# Side-chain swaps in an antibody Fv against an Agenet domain-containing protein

The starting design was an antibody Fv modelled against an Agenet domain-containing protein from Pentapetalae. All structures and changes in binding described here were computed, and none was measured.

Target: MGFCRGDVVEVASKEDGFVGSYYEAIVVCQPLKKDYIVQYKTLLKDDLSGPLTEFVTVSELRPVPPEIPVSGFSLNDEVDAFDNDGWWVGKITGKIGANYIVYFETSEDECAYTISDLRVHQDWIDGE

Starting design: VH: QVQLVQSGAEVKKPGASVKVSCKAFGYTFIDYKIHWVRQAPGQGLEWVGWINNFNGRTRYAQKFQGRVTMTRDTSISTAYMELSRLRSDDTAVYYCARNDILHSSGPLDYWGQGTMVTVSS VL: DIQMTQSPSSVSASVGDRVTIACQASQSIRKMLNWYQQRPGKAPQLLIYKASNLESGVPSRFSGSGSGTDFTLTINSLQPEDFATYYCQQKHNGLFTFGGGTKLEIK

Computed backbone of the complex, before any changes:
């Protein structure tokens, strides 16, 4: 499964402490059969001079998942929470007022989010 | 208004345990986490851990794992930190602080007045 | 654990001066950094959350910037009440670490 220049994709982070997150990017080019250069939407270079570009492998990429409209979530629903410029995989463990409590297994942490910061979690498996 | 009121100063001998309380006022206790942060005399701040008041989940700094227990009683809006097998370098002011869970960086927006725990032989 | 290096450890300045305090993380924490002020004999107070967001009620002369590993707190036009110790604090993997502190003293 391949991606083209200009495709909007999500990059699965391999960085320590960020596993379980996805960051939006645009494909710049494909220098090798299984390698791409992407430019991140919001992540910046270490010197803050502009958007970060990075070599990634195809296994780290997926298309932006289709939107699945929801009016709410239920206990134990698997979600992505938008935070810190990325989507973090978590699970609904409660609700306080209009805010959903999301548990993140990778960090053993819990935070609250409004529905506008949440989406249905979707898996990308072997080109799906 | 939001306020955290801690129990009074404690003097303990090495090997004993101490339990510090933190009573919350002016907000819905179960909506927030409580962190415990200590400060030895003349030193900087050191994170001990947090408790989620809604469900009782805890995380502890590795240094304190096995010696600290954080609990809460939601009926009286009170969080507790118990530190066991005390030693002289546990002498510090122990603060409780509220974590606004709507900000994922874990900011501690309100702090108790601190509880001095002195460990001396 | 993430190591936080805060510099300088102390700084002397006059009322009206501009002061910049730095924190460096041993690896990227993106924007998961908060700043606190502690006046002598008092509990710390939150100034800045998530690197650059000013907490309600904090004067606009305070500002924060940075992402990744390098962060700064800037105080424009120092006032007498700003002479205190400042701490950065990071969150990574649900764990927290404070910087060593920067003591801001009157010159």
């Amino acid at each position: 499964m391949g991606f083209c220049r200009g495709d909007v994709v999500e990059v699965a982070s391999k960085e320590d402490g960020f596993v379980g997150s996805y960051y939006e990017a645009i494909v710049v080019c494909q220098p090798l059969k299984k390698d791409y250069i992407v430019q991140y939407k919001t992540l910046l270079k270490d010197d803050l001079s502009g958007p970060l570009t990075e070599f990634v492998t195809v296994s780290e990429l997926r298309p932006v998942p289709p939107e699945i409209p929801v009016s709410g979530f239920s206990l134990n629903d698997e979600v992505d929470a938008f935070d810190n410029d990325g989507w973090w995989v978590g699970k609904i463990t409660g609700k306080i007022g209009a805010n959903y409590i999301v548990y993140f297994e990778t960090s053993e942490d819990e935070c609250a989010y409004t529905i506008s910061d949440l989406r249905v979690h979707q898996d990308w498996i072997d080109g799906e | 208004q939001v306020q955290l009121v801690q129990s009074g100063a404690e003097v303990k001998k090495p090997g004993a345990s101490v339990k510090v309380s933190c009573k919350a006022f002016g907000y819905t206790f179960i909506d927030y986490k409580i962190h415990w942060v200590r400060q030895a005399p003349g030193q900087g701040l050191e994170w001990v851990g947090w408790i989620n008041n809604f469900n009782g989940r805890t995380r502890y700094a590795q240094k304190f794992q096995g010696r600290v227990t954080m609990t809460r009683d939601t009926s009286i809006s009170t969080a507790y930190m118990e530190l066991s097998r005390l030693r002289s370098d546990d002498t510090a002011v122990y603060y409780c602080a509220r974590n606004d869970i709507l900000h994922s960086s874990g900011p501690l927006d309100y702090w108790g007045q601190g509880t001095m725990v002195t460990v001396s032989s | 654990d993430i190591q936080m290096t805060q510099s300088p450890s102390s700084v002397s300045a006059s009322v009206g001066d501009r002061v910049t305090i730095a924190c460096q993380a041993s690896q990227s924490i993106r924007k998961m950094l908060n700043w606190y002020q502690q006046r002598p004999g008092k509990a710390p107070q939150l100034l800045i959350y998530k690197a650059s967001n000013l907490e309600s009620g904090v004067p606009s002369r305070f500002s924060g910037s940075g992402s990744g590993t390098d962060f700064t707190l800037t105080i424009n036009s120092l006032q007498p009440e700003d002479f205190a110790t400042y701490y950065c604090q990071q969150k990574h993997n649900g764990l927290f670490t404070f910087g060593g502190g920067t003591k801001l003293e009157i010159k």

Residues are numbered sequentially along each chain, not by an antibody scheme. The heavy-chain CDR-H3 loop paired its backbone with target Ala112, on a strand. Heavy-chain Lys33 and Arg59 and light-chain Lys91 formed salt bridges to an acidic stretch of the target, Glu108 to Glu110. Light-chain Arg30 paired with target Glu15 and lay against Phe18 and Tyr23.

Each mutant was built on the best design so far, called the template, and compared with it.

## 1. Light-chain K50Y

Computed binding went down with light-chain K50Y in CDR-L2. Lys50 had formed a salt bridge with target Asp83, and the tyrosine could not be placed reliably. A neutral ring cannot replace that charge pairing, which may explain the loss. Lys50 stayed.

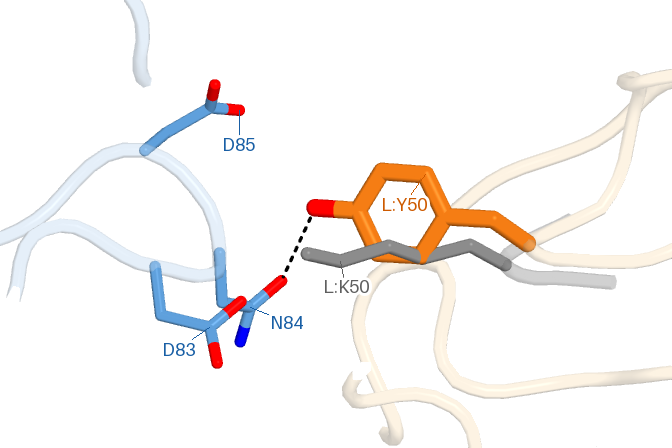
Light-chain K50Y near target Asp83, Asn84 and Asp85, with the old side chain gray, the new one orange and target residues blue. Throughout, dashed lines are the polar contacts of just the one model drawn; the discussion ignores those that don't recur across predictions.

## 2. Light-chain G94E

The light-chain G94E mutant ranked far lower and was dropped. Gly94, in CDR-L3, had only grazed target Ser107 and Asp109. The glutamate's position was uncertain, but a larger, negative side chain would plausibly crowd this acidic stretch and be repelled by it.

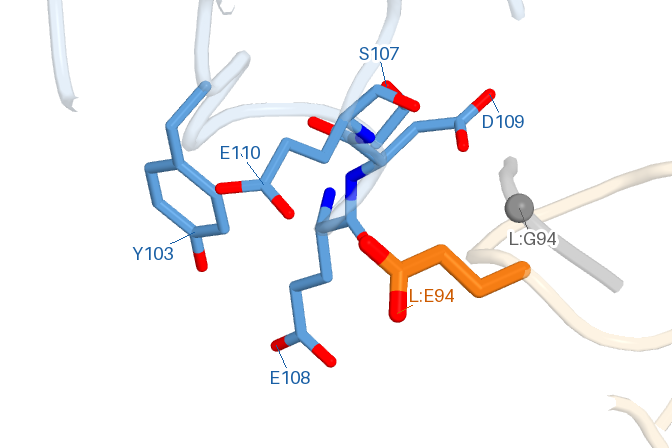
Light-chain G94E with target Tyr103 and Ser107 through Glu110.

## 3. Heavy-chain D31E

Heavy-chain D31E was computed to be favorable, and this mutant became the template. Both acids rested against target Ile96 from CDR-H1. Elsewhere, heavy-chain Phe54 gained contact with target Ile101, and heavy-chain Leu102 with target Tyr113. Glutamate's extra methylene may have let the neighboring loops settle differently.

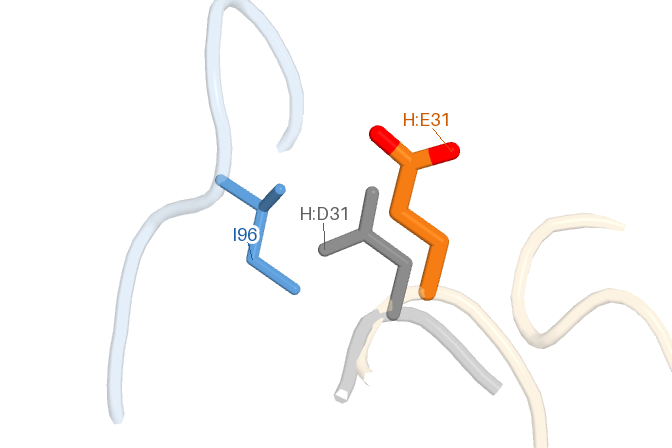
Heavy-chain D31E beside target Ile96.

## 4. Heavy-chain E31I

Heavy-chain E31I was far inferior by the score, so Glu31 remained. Isoleucine still met target Ile96, an apparently good hydrophobic match. However, heavy-chain Phe54 and Ile101 both lost contact with target Ile101, and heavy-chain Arg59 lost its salt bridge to target Glu108. The branched side chain may have shifted the whole binder.

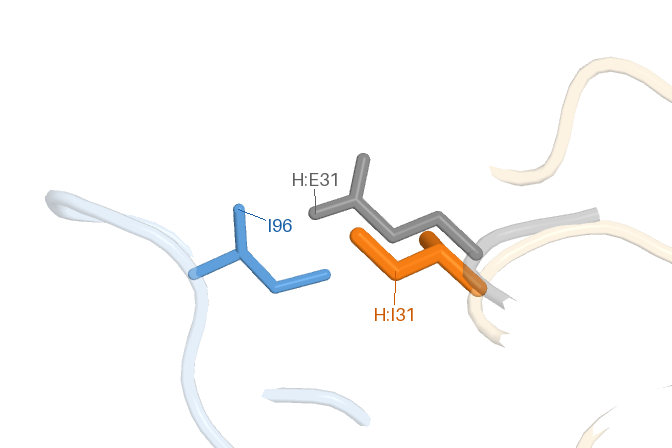
Heavy-chain E31I beside target Ile96, with the old binder laid onto the new pose.

## 5. Light-chain H92Q

With light-chain H92Q, computed binding went up, and the swap was kept. His92, in CDR-L3, had hydrogen-bonded to the backbone of target Asp16 and touched Gly17 and Phe18. Glutamine retained only the Gly17 contact in this model.

The gain may have arisen farther away, where heavy-chain His103 made a backbone hydrogen bond with target Ala112, leaned on Tyr113 and hydrogen-bonded to Asp117. Some heavy-chain contacts with target Ile96, Asn99 and Ile101 were lost in exchange.

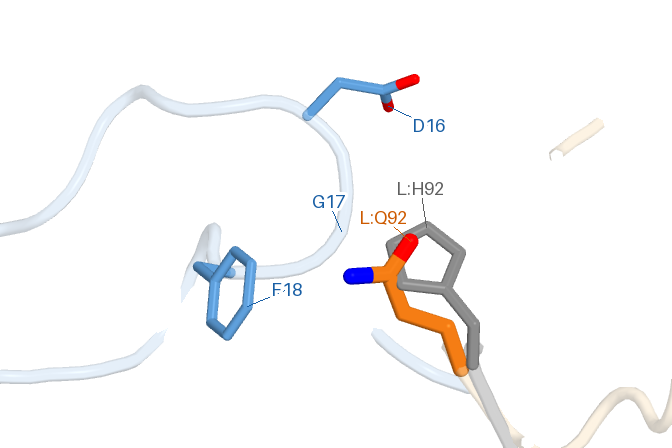
Light-chain H92Q with target Asp16, Gly17 and Phe18.

## 6. Heavy-chain I101L, light-chain K31R and G94A

The mutant combining heavy-chain I101L with light-chain K31R and G94A was superior by the score and became the template. Heavy-chain Leu101 kept the backbone bond to target Ala112, though not isoleucine's packing there. Light-chain Arg31, in CDR-L1, brushed target Leu48 and Asp85, whereas lysine had lacked a steady partner.

Light-chain Ala94 sat against target Asp109, suggesting that a methyl group fitted where glutamate had been unfavorable. No single swap could be credited, since all three came together.

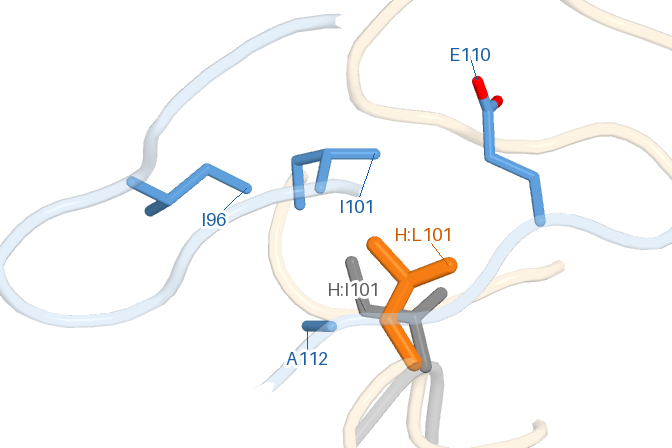
Heavy-chain I101L with target Ile96, Ile101, Glu110 and Ala112.

## 7. Heavy-chain N52R

Computed binding went down sharply with heavy-chain N52R, which was discarded. Asn52, in CDR-H2, had hydrogen-bonded to target Glu110, and arginine formed salt bridges with both Asp109 and Glu110.

Despite these and other new contacts, heavy-chain Lys33 lost its bond to the backbone of target Glu110, while heavy-chain Phe54 and Arg57 left target Gly94 and Tyr103, respectively. Arginine's bulk probably cost its neighbors more than its charge repaid.

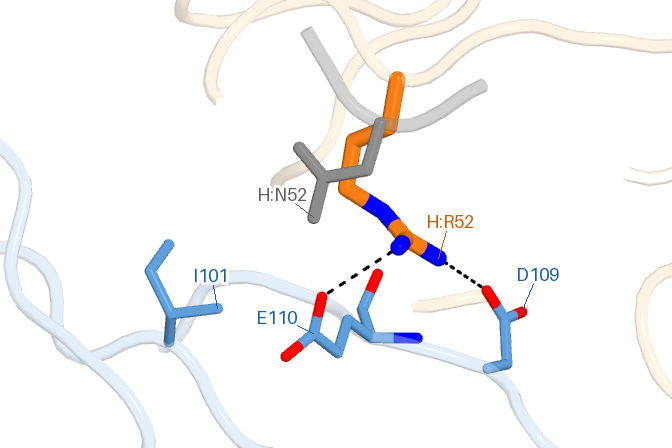
Heavy-chain N52R with target Ile101, Asp109 and Glu110.

## 8. Heavy-chain I30W, F54L and L102W

Together, heavy-chain I30W, F54L and L102W were computed to be unfavorable, and none was kept. Trp30 lost isoleucine's faint contact with target Ile96. Phe54 had covered target Gly94, Ile96 and Ile101, but leucine only skimmed Ile101.

Trp102 extended beyond target Ala112 to Asn99, Tyr113 and Thr114, yet adjacent heavy-chain His103 lost its links to target Ala112, Tyr113 and Asp117. Either that disturbance or the smaller side chain at 54 could have contributed.

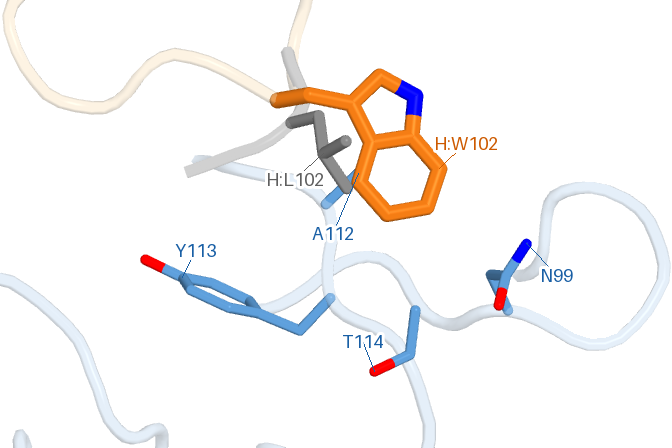
Heavy-chain L102W with target Asn99, Ala112, Tyr113 and Thr114.

## 9. Heavy-chain R57M

Heavy-chain R57M ranked about level with the template, which stayed unchanged. Methionine preserved this CDR-H2 position's packing against target Tyr103 and Glu110 but gave up the salt bridge to Glu110. The side chain's long body therefore seemed to matter more than its charge.

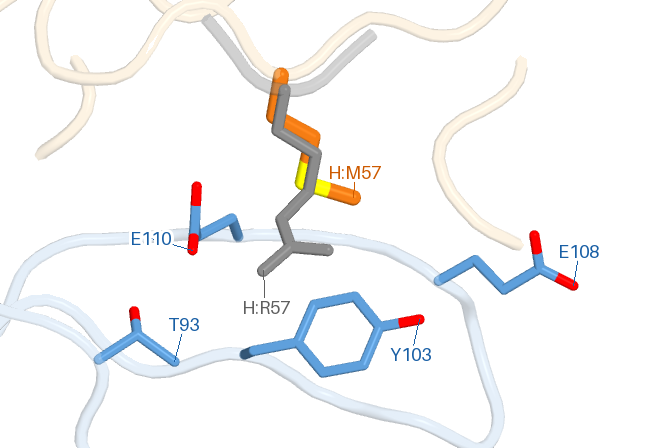
Heavy-chain R57M with target Thr93, Tyr103, Glu108 and Glu110.

## 10. Heavy-chain N52Q

Computed binding hardly moved with heavy-chain N52Q, and Asn52 was retained. Glutamine also hydrogen-bonded to target Glu110. The site apparently had room for a slightly longer neutral amide, although the still longer, charged arginine had fared badly.

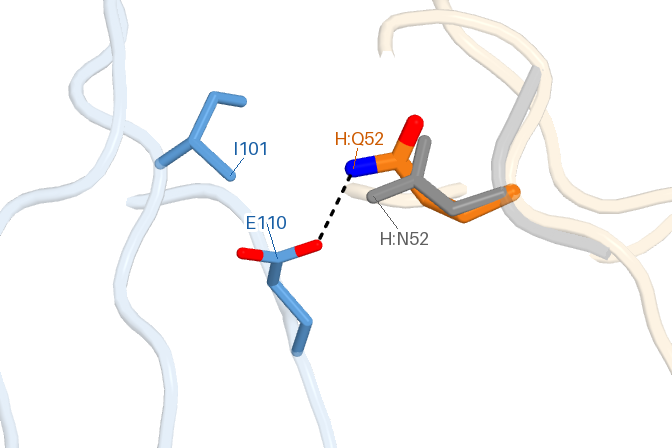
Heavy-chain N52Q with target Ile101 and Glu110.

## 11. Heavy-chain F54Q

Heavy-chain F54Q was about equal by the score and was not adopted. Glutamine stayed against target Ile96 but lacked the ring's contacts with Gly94 and Ile101. The ring thus appeared dispensable, which cautions against blaming F54L alone for mutant 8.

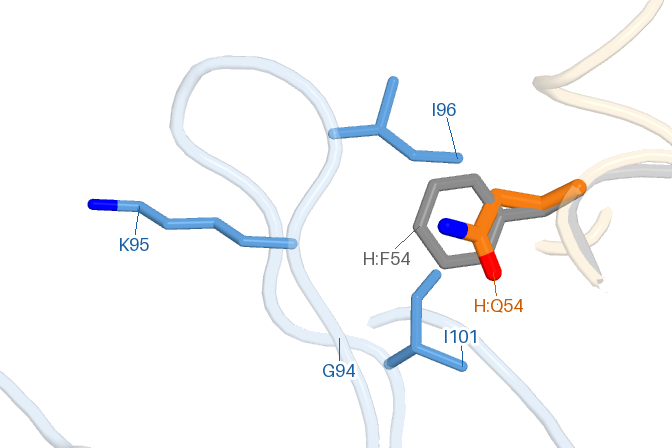
Heavy-chain F54Q with target Gly94, Lys95, Ile96 and Ile101.

## 12. Light-chain Q92H

The reversal, light-chain Q92H, was computed to be roughly neutral, so Gln92 stayed. In this template, glutamine hydrogen-bonded to the backbone of target Asp16 and touched Gly17, and histidine engaged the same residues. Glutamine's earlier advantage may have depended on the surrounding sequence, but the contacts did not settle why.

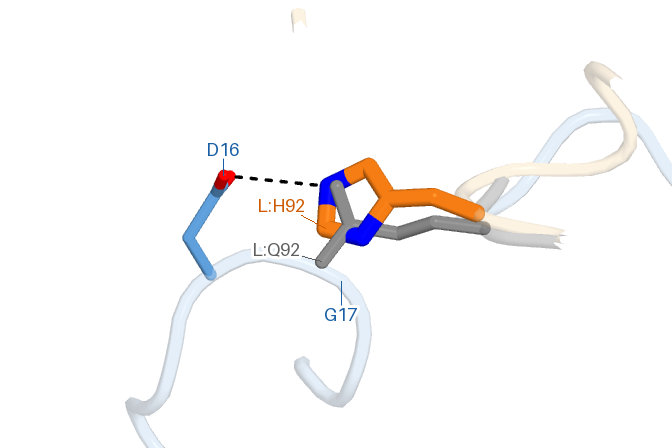
Light-chain Q92H beside target Asp16 and Gly17.

## 13. Light-chain M32I, Q92H and A94G

Light-chain M32I, Q92H and A94G together left computed binding about the same, and the template stood. Ile32, in CDR-L1, met target Asn84 more lightly than methionine had. His92 held target Asp16 and Gly17, while Gly94 made only glancing contact with Ser107 and Asp109. Alanine at 94 was evidently not essential in this combination.

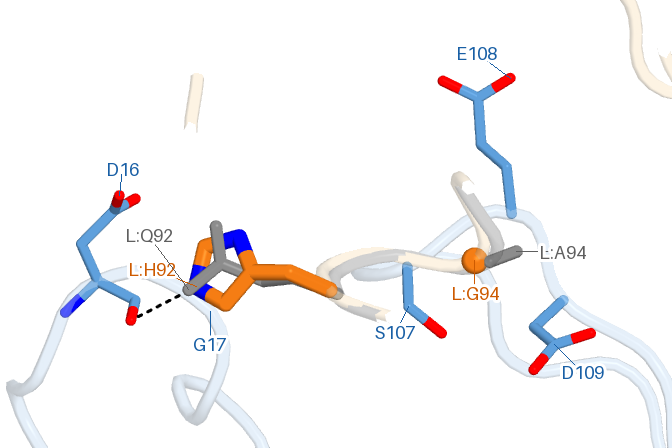
Light-chain Q92H and A94G with target Asp16, Gly17 and Ser107 through Asp109.

## 14. Heavy-chain K33Y and H103S, light-chain A94G

The mutant carrying heavy-chain K33Y and H103S with light-chain A94G ranked far lower and was set aside. Heavy-chain Tyr33, in CDR-H1, kept the bond to the backbone of target Glu110 but lost the salt bridge to Asp109. Heavy-chain His103 had engaged target Asp83, Ala112, Tyr113 and Asp117, whereas serine found no lasting partner. Heavy-chain Arg59 and Ser104 also lost contacts.

Light-chain Gly94 again loosened contact with target Asp109. Since mutant 13 had tolerated that swap, the heavy-chain pair was the likelier cause, though their shares could not be separated.

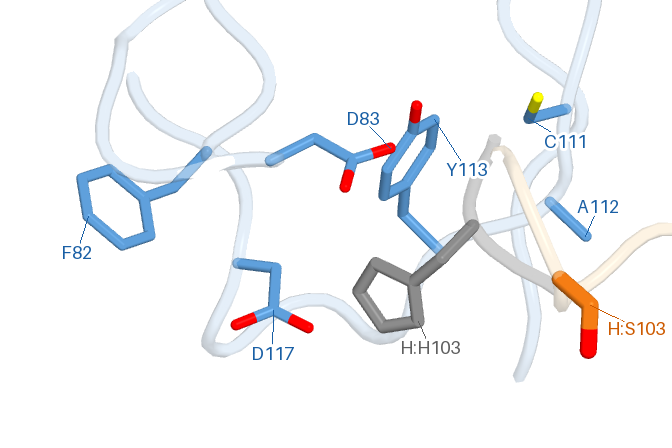
Heavy-chain H103S with target Asp83, Ala112, Tyr113 and Asp117.

## The final design and what the target favors

Mutant 6 was the best overall and ranked far higher than the start. It carried heavy-chain D31E and I101L with light-chain K31R, H92Q and G94A, and its interface was predicted with moderate confidence.

Final design: VH: QVQLVQSGAEVKKPGASVKVSCKAFGYTFIEYKIHWVRQAPGQGLEWVGWINNFNGRTRYAQKFQGRVTMTRDTSISTAYMELSRLRSDDTAVYYCARNDLLHSSGPLDYWGQGTMVTVSS VL: DIQMTQSPSSVSASVGDRVTIACQASQSIRRMLNWYQQRPGKAPQLLIYKASNLESGVPSRFSGSGSGTDFTLTINSLQPEDFATYYCQQKQNALFTFGGGTKLEIK

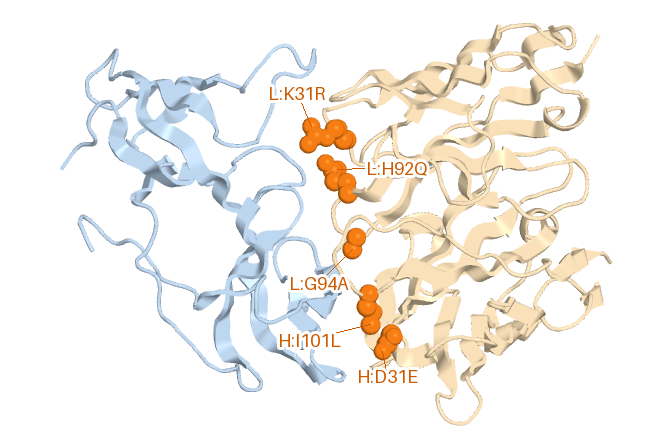
The whole final complex, with the target pale blue, the binder pale orange and side chains that differ from the start as orange spheres.

The predictions favored positive side chains at particular acidic sites: heavy-chain Lys33 and light-chain Lys91 at target Asp109, and light-chain Arg30 at target Glu15. They also favored backbone pairing of heavy-chain residues 101 and 103 with target Ala112, with histidine at 103 reaching Tyr113 and Asp117. These preferences rested largely on modelled contacts, since none of these positions was swapped alone.

Single swaps supported lysine at light-chain 50 and glutamine or histidine at light-chain 92. They pointed to glutamate at heavy-chain 31, a neutral amide at heavy-chain 52 and a long side chain, charged or not, at heavy-chain 57. Heavy-chain 54 accepted phenylalanine or glutamine, and light-chain 94 did best when small and neutral.

The predictions disfavored adding negative charge beside target Asp109, and adding bulk or hydrophobic branching that suited one spot while costing neighboring residues their contacts.